# Mutating a minibinder against a Parabasalia 5'-deoxynucleotidase

The target, a 5'-deoxynucleotidase from Parabasalia: MSTKYDRAIELCGVLKRIPRTGWVRNKVNDPESVADHSMRVSFLAMILCPPDLNKDKAVQMALIHDLAESIVSDITPLDGVTHEDKYQRENNAWTQISQSLNNDEMQKMWQEMEEGKTREARFVFELDKLEMLIQAEEYENLQPGLDLTQFFKGYKGFAGYDDFFTFKETKEVYDAIIERRKAKEK

The starting binder: ESEAERMRKAAIRFLEEFIKNPDPELAELRKQAAEELEKVKKMPDDDIHIEYRRVFDRYMGALQGI

This is the structural model for those sequences.
């Protein structure tokens, strides 16, 4: 007996088994899954959401933002896929998910994040990168000799203008990561 | 200076620096970055928010090896 929910449930399970390609490429011994990453991005949205943003929306957006990777895999910039091609592949995957559910709410939320025009979309975009930095610091602590320094560069004054992290809450967590790393280098 | 103007300048500056990176693994991405640089200079302000995000995700991610 199948239900209209079965495909989405299955794909969420697939997401738990896809290792994050960036960690694999950087020789992390036990790389997290895409689902592991998405869960913590959603958790960060829960605890860091500014009072003037829609927390429920940010948490949901964070939770589902990478679900299409269950169909199209974790495409990285080094894979040679253009951004436009990546977007189209992911949007097609989302259309498949939306059709199976007869509901496009998650796809619209993913599109909002990709468009990057709302403050919630910007917030989740920052959390996506912040989670990666948190994870990178944890890997450096767990794996002797692992050097992920390149992951931490570029967020202060990206391209010489603005700090990447624009919310008080994301800046605070980011600054603490950087200060801890500086202390270890001394 | 508007937010779109700041984002455009930031994207241009980053792409210019990315194109200079001699890493042979980045050769195809440098070619794409050069094409994108010319688009960023000309695109409407309404498109800059999404393009700024795209530049960051694609080219910063490549420098990070992810």
């Amino acid at each position: 007996m199948s239900t209209k929910y079965d495909r989405a449930i299955e794909l969420c399970g697939v997401l738990k088994r896809i290792p994050r390609t960036g960690w694999v490429r950087n020789k992390v011994n036990d790389p997290e899954s895409v689902a592991d990453h998405s869960m913590r991005v959603s958790f960060l949205a829960m605890i860091l959401c500014p009072p003037d943003l829609n927390k429920d929306k940010a948490v949901q957006m964070a939770l589902i933002h990478d679900l299409a990777e269950s169909i199209v895999s974790d495409i990285t910039p080094l894979d040679g896929v253009t951004h436009e091609d990546k977007y189209q592949r992911e949007n097609n995957a989302w259309t498949q998910i939306s059709q199976s559910l007869n509901n496009d709410e998650m796809q619209k939320m993913w599109q909002e994040m990709e468009e990057g025009k709302t403050r919630e979309a910007r917030f989740v975009f920052e959390l996506d990168k912040l989670e990666m930095l948190i994870q990178a610091e944890e890997y450096e602590n767990l794996q002797p000799g692992l050097d992920l320094t390149q992951f931490f560069k570029g967020y202060k004054g990206f391209a010489g203008y603005d700090d990447f992290f624009t919310f008080k809450e994301t800046k605070e967590v980011y600054d603490a990561i950087i200060e801890r790393r500086k202390a270890k280098e001394k | 200076e508007s937010e779109a103007e700041r984002m455009r300048k930031a994207a241009i500056r980053f792409l210019e620096e990315f194109i200079k990176n001699p890493d042979p693994e980045l050769a195809e991405l440098r070619k794409q970055a050069a094409e994108e640089l010319e688009k960023v200079k000309k695109m409407p302000d309404d498109d800059i928010h999404i393009e700024y995000r795209r530049v960051f995700d694609r080219y910063m991610g490549a420098l990070q090896g992810i």

Every structure and binding effect here is a computer prediction, not a measurement.

## 1. Position 54

Q: The binder's Arg54, in helix 3, rests against target His83. How would binding shift with leucine in place of Arg54?

A: It would probably not shift, so the starting design remains the current lead. Leucine also leans on His83, suggesting that this contact needs no positive charge.

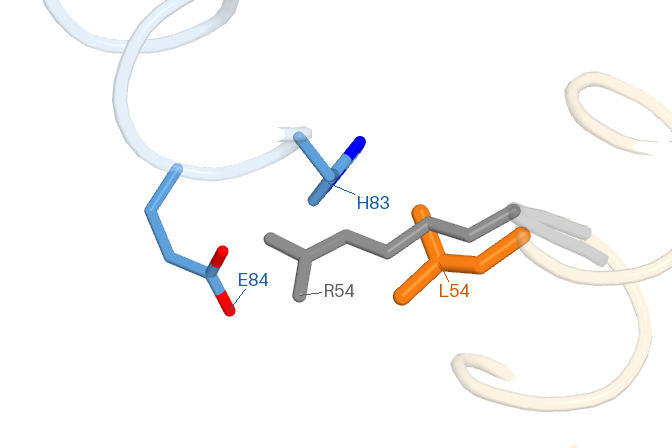
Leucine in place of Arg54 near target His83 and Glu84, with the old side chain gray, the new one orange and target residues blue. Each close-up shows one of several predicted models, with close polar atoms joined by dashes; only those that persist from model to model count as bonds in the text.

## 2. Positions 29 and 53

Q: The binder's Leu29, in helix 2, touches target Pro77 and Leu78. Its Arg53, in helix 3, contacts target Met113 and Phe125 and salt-bridges to Glu114. Are isoleucine in place of Leu29 and phenylalanine in place of Arg53 bad news?

A: No, the predicted news is neutral, and neither is kept. Ile29 holds only Pro77, while Phe53 settles against target Arg122, Phe125 and Phe164. The new aromatic packing may offset the lost salt bridge.

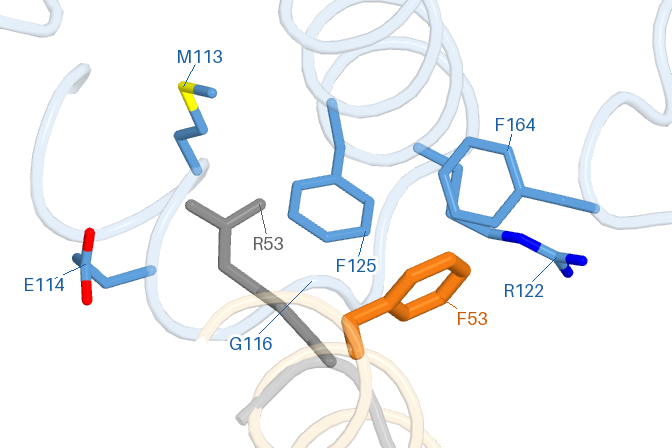
Phenylalanine in place of Arg53, with target Glu114, Arg122, Phe125 and Phe164.

## 3. Positions 7 and 9

Q: In the binder's helix 1, Met7 grazes target Arg122 and Lys9 lies against target Tyr161. Is aspartate in place of Met7, with arginine in place of Lys9, an upgrade?

A: Yes, a predicted upgrade, and this mutant becomes the current lead. Arg9 forms a salt bridge with target Asp162, which the binder's Arg6 gives up. Asp7 still only brushes Arg122. Better charge matching may help, but neither mutation can be credited alone.

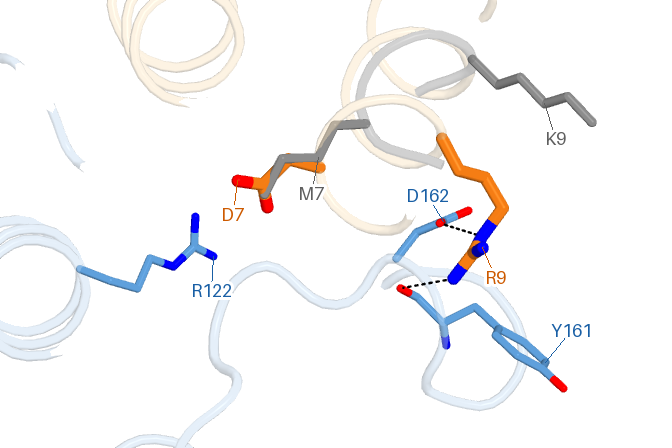
Aspartate in place of Met7 and arginine in place of Lys9, with target Arg122, Tyr161 and Asp162.

## 4. Positions 64 and 65

Q: Ending the binder's helix 3, Gln64 hydrogen-bonds to target Tyr155 and the Phe151 backbone, while Gly65 skims target Arg25 and Asn26. Are tyrosine in place of Gln64 and serine in place of Gly65 likely to hurt?

A: Yes, they likely hurt, and the current lead stands. Tyr64 lies against target Gln150, Lys153 and Gly154 without glutamine's hydrogen bonds, and Ser65 adds little. Losing those bonds is a plausible cause, though replacing the flexible glycine could also matter.

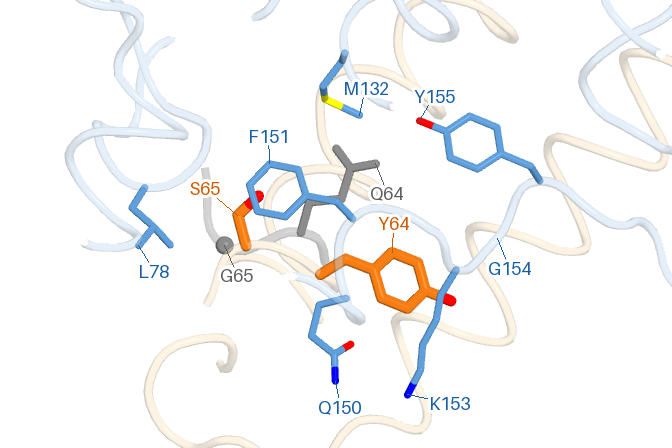
Tyrosine in place of Gln64 and serine in place of Gly65, with target Gln150, Phe151, Lys153 and Tyr155.

## 5. Positions 52 and 53

Q: In helix 3, the binder's Tyr52 touches and hydrogen-bonds to target Arg122, and its Arg53 engages target Met113, Glu114 and Phe125. How would binding shift with aspartate in place of Tyr52 and histidine in place of Arg53?

A: It would likely weaken, so both are dropped. Asp52 finds no lasting partner, and His53 keeps only Phe125. The earlier Phe53 mutant tolerated losing the Glu114 salt bridge, so reduced packing across both positions is the likelier explanation.

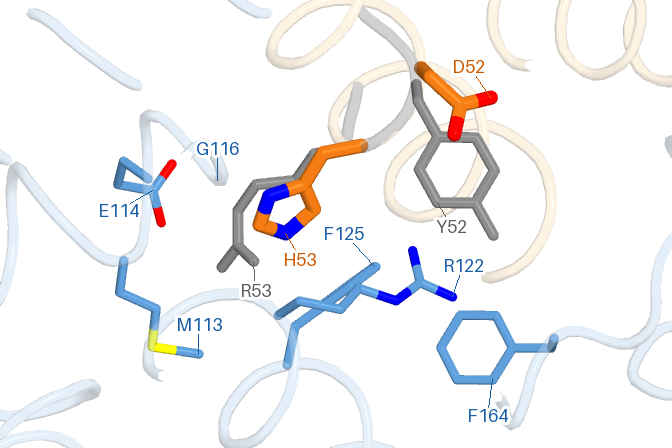
Aspartate in place of Tyr52 and histidine in place of Arg53, with target Glu114, Arg122 and Phe125.

## 6. Positions 6 and 57

Q: The binder's Arg6, in helix 1, hydrogen-bonds to the target's Asp163 backbone near the like-charged Arg122. Its Asp57, in helix 3, touches target Phe125 and pairs with Lys129. Do asparagine in place of Arg6 and proline in place of Asp57 spell trouble?

A: Yes, predicted binding suffers badly, and the mutant is discarded. No reliable bound structure emerges, so there are no contacts to read. Proline cannot donate a backbone hydrogen bond and may disrupt helix 3, though asparagine's share is unknown.

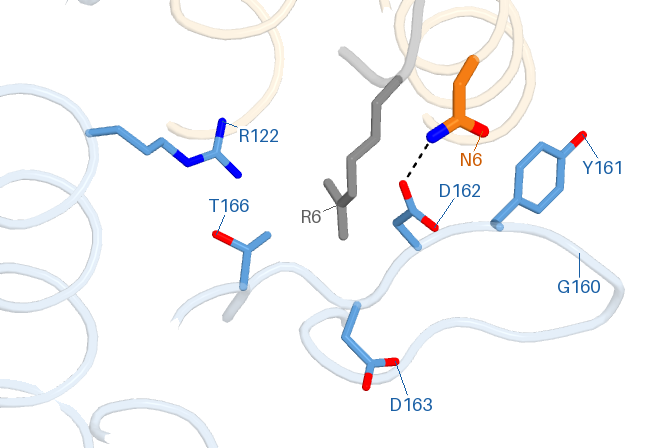
Asparagine in place of Arg6, with target Arg122, Asp162 and Asp163.

## 7. Positions 10 and 66

Q: The binder's Ala10, in helix 1, touches target Asp162, and its terminal Ile66 nestles against target Gly22 and Phe151. Is tyrosine in place of Ala10, with proline in place of Ile66, an upgrade?

A: No, a steep predicted downgrade, and the current lead stays. The binder's placement is too uncertain to interpret. Tyrosine might crowd the interface, or proline might distort the tail.

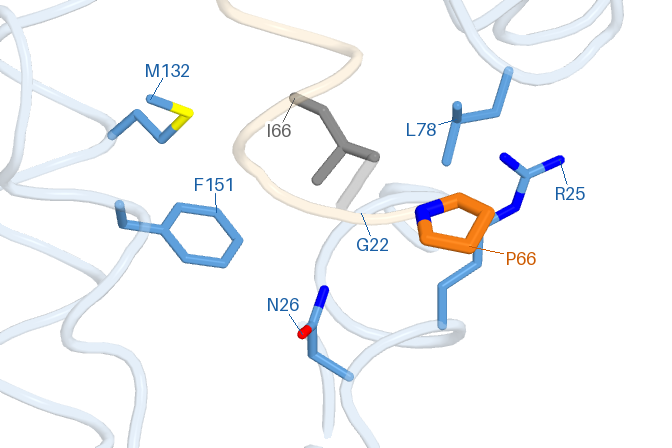
Proline in place of Ile66, overlaid on the earlier design's pose, with target Gly22 and Phe151.

## 8. Position 54

Q: In the current lead, helix 3's Arg54 touches target His83 and forms a salt bridge with Glu84. Is threonine in place of Arg54 likely to hurt the interaction?

A: No, it probably stays the same, and arginine remains. Thr54 keeps the His83 contact and adds a hydrogen bond to it. Together with the leucine mutant, this suggests the Glu84 salt bridge is dispensable.

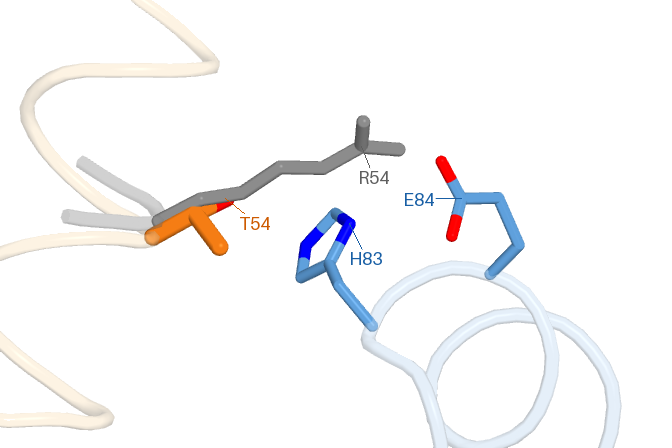
Threonine in place of Arg54, with target His83 and Glu84.

## 9. Position 50

Q: The binder's Ile50, early in helix 3, sits against target Glu115. How would binding shift with arginine in place of Ile50?

A: It would probably strengthen greatly, and this mutant becomes the current lead. Arg50 keeps the contact and adds a salt bridge and a backbone-to-backbone hydrogen bond with Glu115. Nearby, binder Asp46 pairs with target Lys117. A positive side chain seems to suit this acidic patch far better than a greasy one.

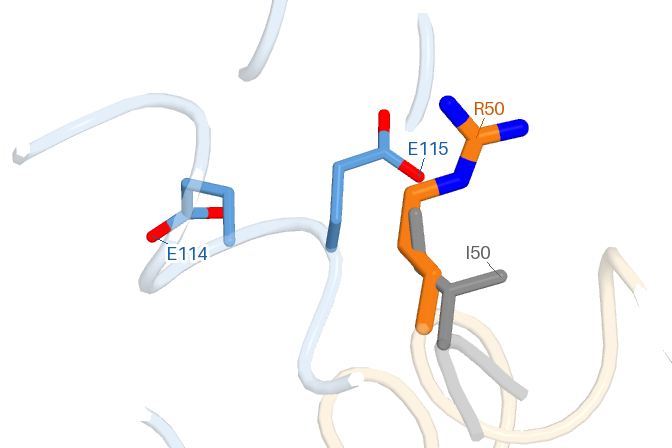
Arginine in place of Ile50, with target Glu114 and Glu115.

## 10. Positions 6 and 10

Q: In helix 1, the binder's Arg6 now has no consistent partner, and its Ala10 touches target Phe158. Are histidine in place of Arg6 and leucine in place of Ala10 bad news?

A: No, good news: predicted binding rises, and both join the current lead. His6 touches target Thr166 and hydrogen-bonds to the Asp163 backbone, while Leu10 reaches target Asp163 and Phe164. Binder Glu3 also pairs with target Arg122. Fuller packing and less positive charge near Arg122 could both contribute.

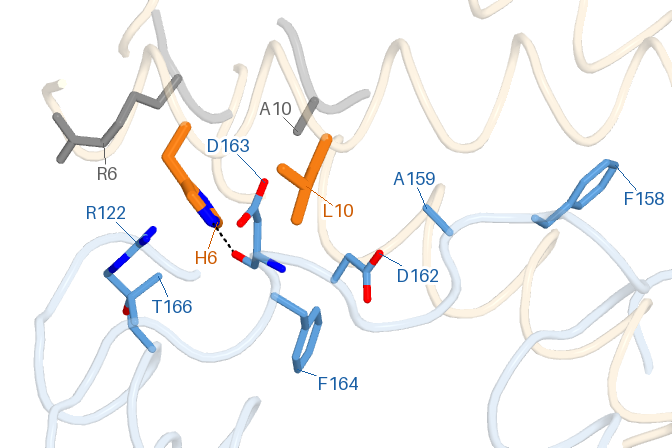
Histidine in place of Arg6 and leucine in place of Ala10, with target Arg122, Asp163, Phe164 and Thr166.

## 11. Positions 57 and 66

Q: The binder's Asp57, in helix 3, salt-bridges to target Lys129, and its terminal Ile66 contacts target Gly22 and Phe151. Is asparagine in place of Asp57, with glutamine in place of Ile66, an upgrade?

A: No, more of a predicted sidegrade, and neither is kept. Asn57 hydrogen-bonds to Lys129, apparently an adequate substitute, while Gln66 only grazes the target. This hints that the earlier proline mutants did not fall simply by losing the original contacts here.

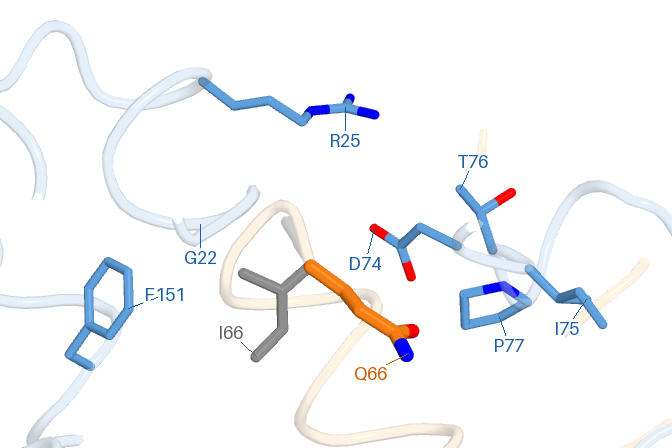
Glutamine in place of Ile66, with target Gly22, Arg25, Thr76, Pro77 and Phe151.

## 12. Position 63

Q: Late in helix 3, the binder's Leu63 lies against target Gly154 and Phe158. Is methionine in place of Leu63 likely to hurt?

A: No, binding probably holds steady, and leucine stays. Methionine covers the same residues, as might be expected of a similarly sized hydrophobic side chain.

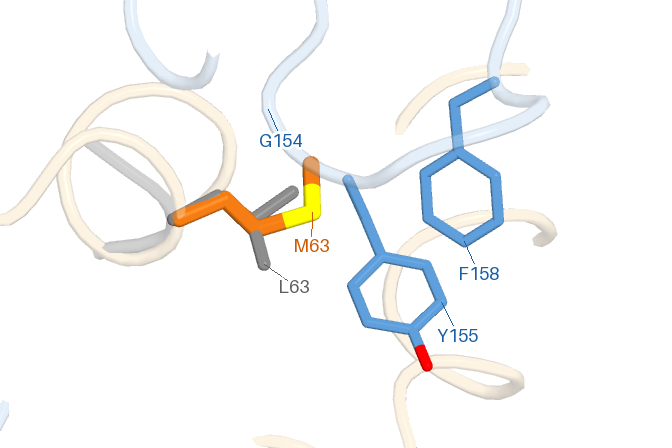
Methionine in place of Leu63, with target Gly154, Tyr155 and Phe158.

## 13. Position 17

Q: The binder's Glu17, in helix 1, rests on target Phe158 and hydrogen-bonds to the Ala159 backbone. How would binding shift with isoleucine in place of Glu17?

A: It would likely weaken sharply, so the current lead is unchanged. Isoleucine still touches Phe158 but cannot make the hydrogen bond. Along the helix, binder Glu3 loses target Arg122 and binder His6 loses target Thr166, suggesting that Glu17 helps position all of helix 1.

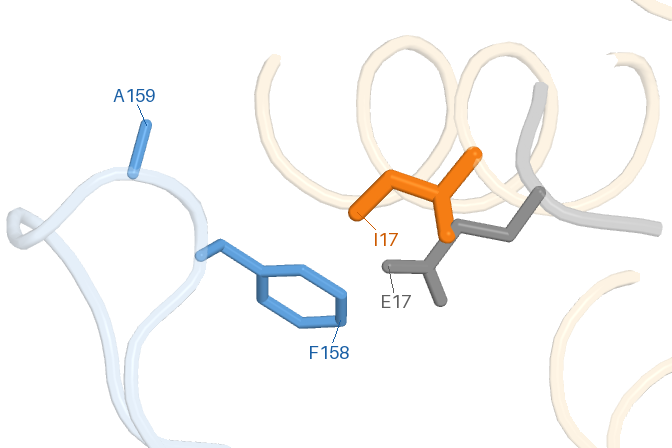
Isoleucine in place of Glu17, with target Phe158 and Ala159.

## 14. Position 6

Q: The binder's His6, in helix 1, touches target Thr166 and hydrogen-bonds to the Asp163 backbone. Is arginine in place of His6 bad news?

A: Yes, predicted binding suffers, and histidine stays. Arginine keeps Thr166 but loses the hydrogen bond and sits near target Arg122, whose salt bridge with binder Glu3 disappears. Charge repulsion is a likely factor. Since Leu10 is unchanged, this reversal shows histidine contributing in its own right.

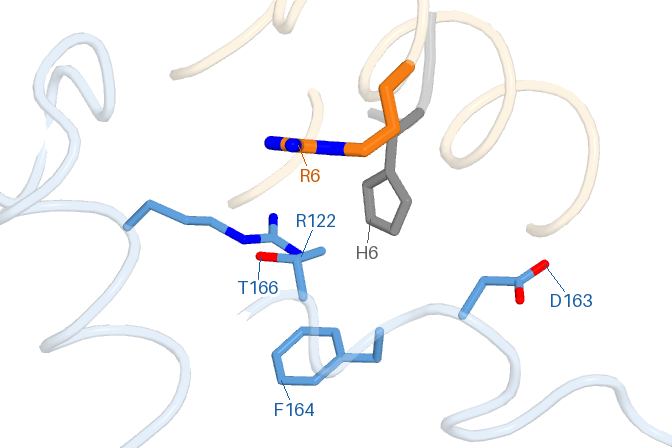
Arginine in place of His6, with target Arg122, Asp163 and Thr166.

## 15. Position 29

Q: The binder's Leu29, in helix 2, covers target Pro77 and Leu78. Is serine in place of Leu29 an upgrade?

A: No, a predicted downgrade, and leucine is retained. Serine makes no lasting contact. Isoleucine was tolerated in an earlier double mutant, so this patch seems to want hydrophobic bulk.

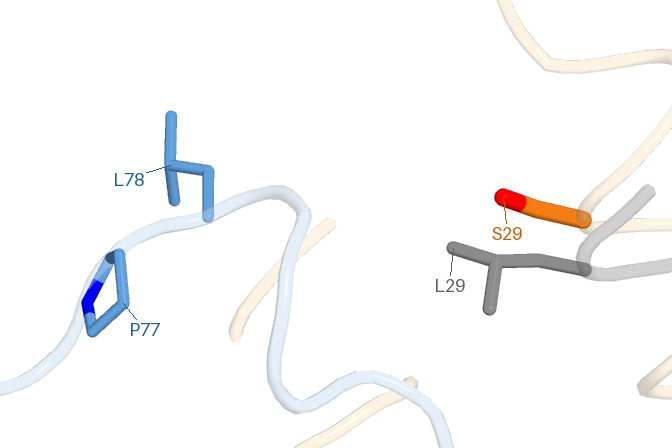
Serine in place of Leu29, with target Pro77 and Leu78.

## What this target wants

The best design is mutant 10, carrying His6, Asp7, Arg9, Leu10 and Arg50. It is predicted to bind far better than the starting design, with a confidently modelled interface.

Final sequence: ESEAEHDRRLAIRFLEEFIKNPDPELAELRKQAAEELEKVKKMPDDDIHREYRRVFDRYMGALQGI

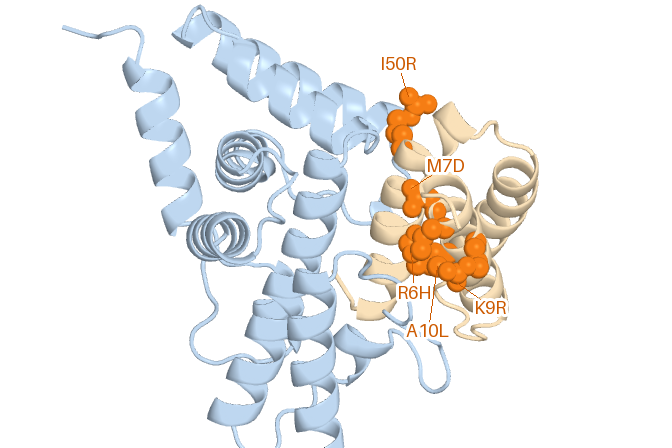
The final complex, with the target pale blue, the binder pale orange and the mutated side chains as orange spheres.

On the binder's helix 3, the predictions most clearly favor arginine at 50, facing target Glu115. They also lean toward large side chains at 52 and 53 near target Phe125, a polar partner at 57 for target Lys129, and glutamine at 64 for the target's Phe151 backbone, though that evidence comes from paired mutations. Position 54 is permissive, and 63 accepts leucine or methionine.

On helix 1, they favor glutamate at 17 for the target's Ala159 backbone and histidine at 6. In the final model, Glu3 and Asp7 pair with target Arg122, Arg9 pairs with target Asp163, and Leu10 meets target Phe164. Helix 2 needs a hydrophobic residue at 29 against target Pro77.

The predictions argue against positive charge beside target Arg122, giving up the hydrogen bond at binder position 17, and a small polar residue at 29. More tentatively, they warn against proline at 57 or 66 and tyrosine at 10 or 64.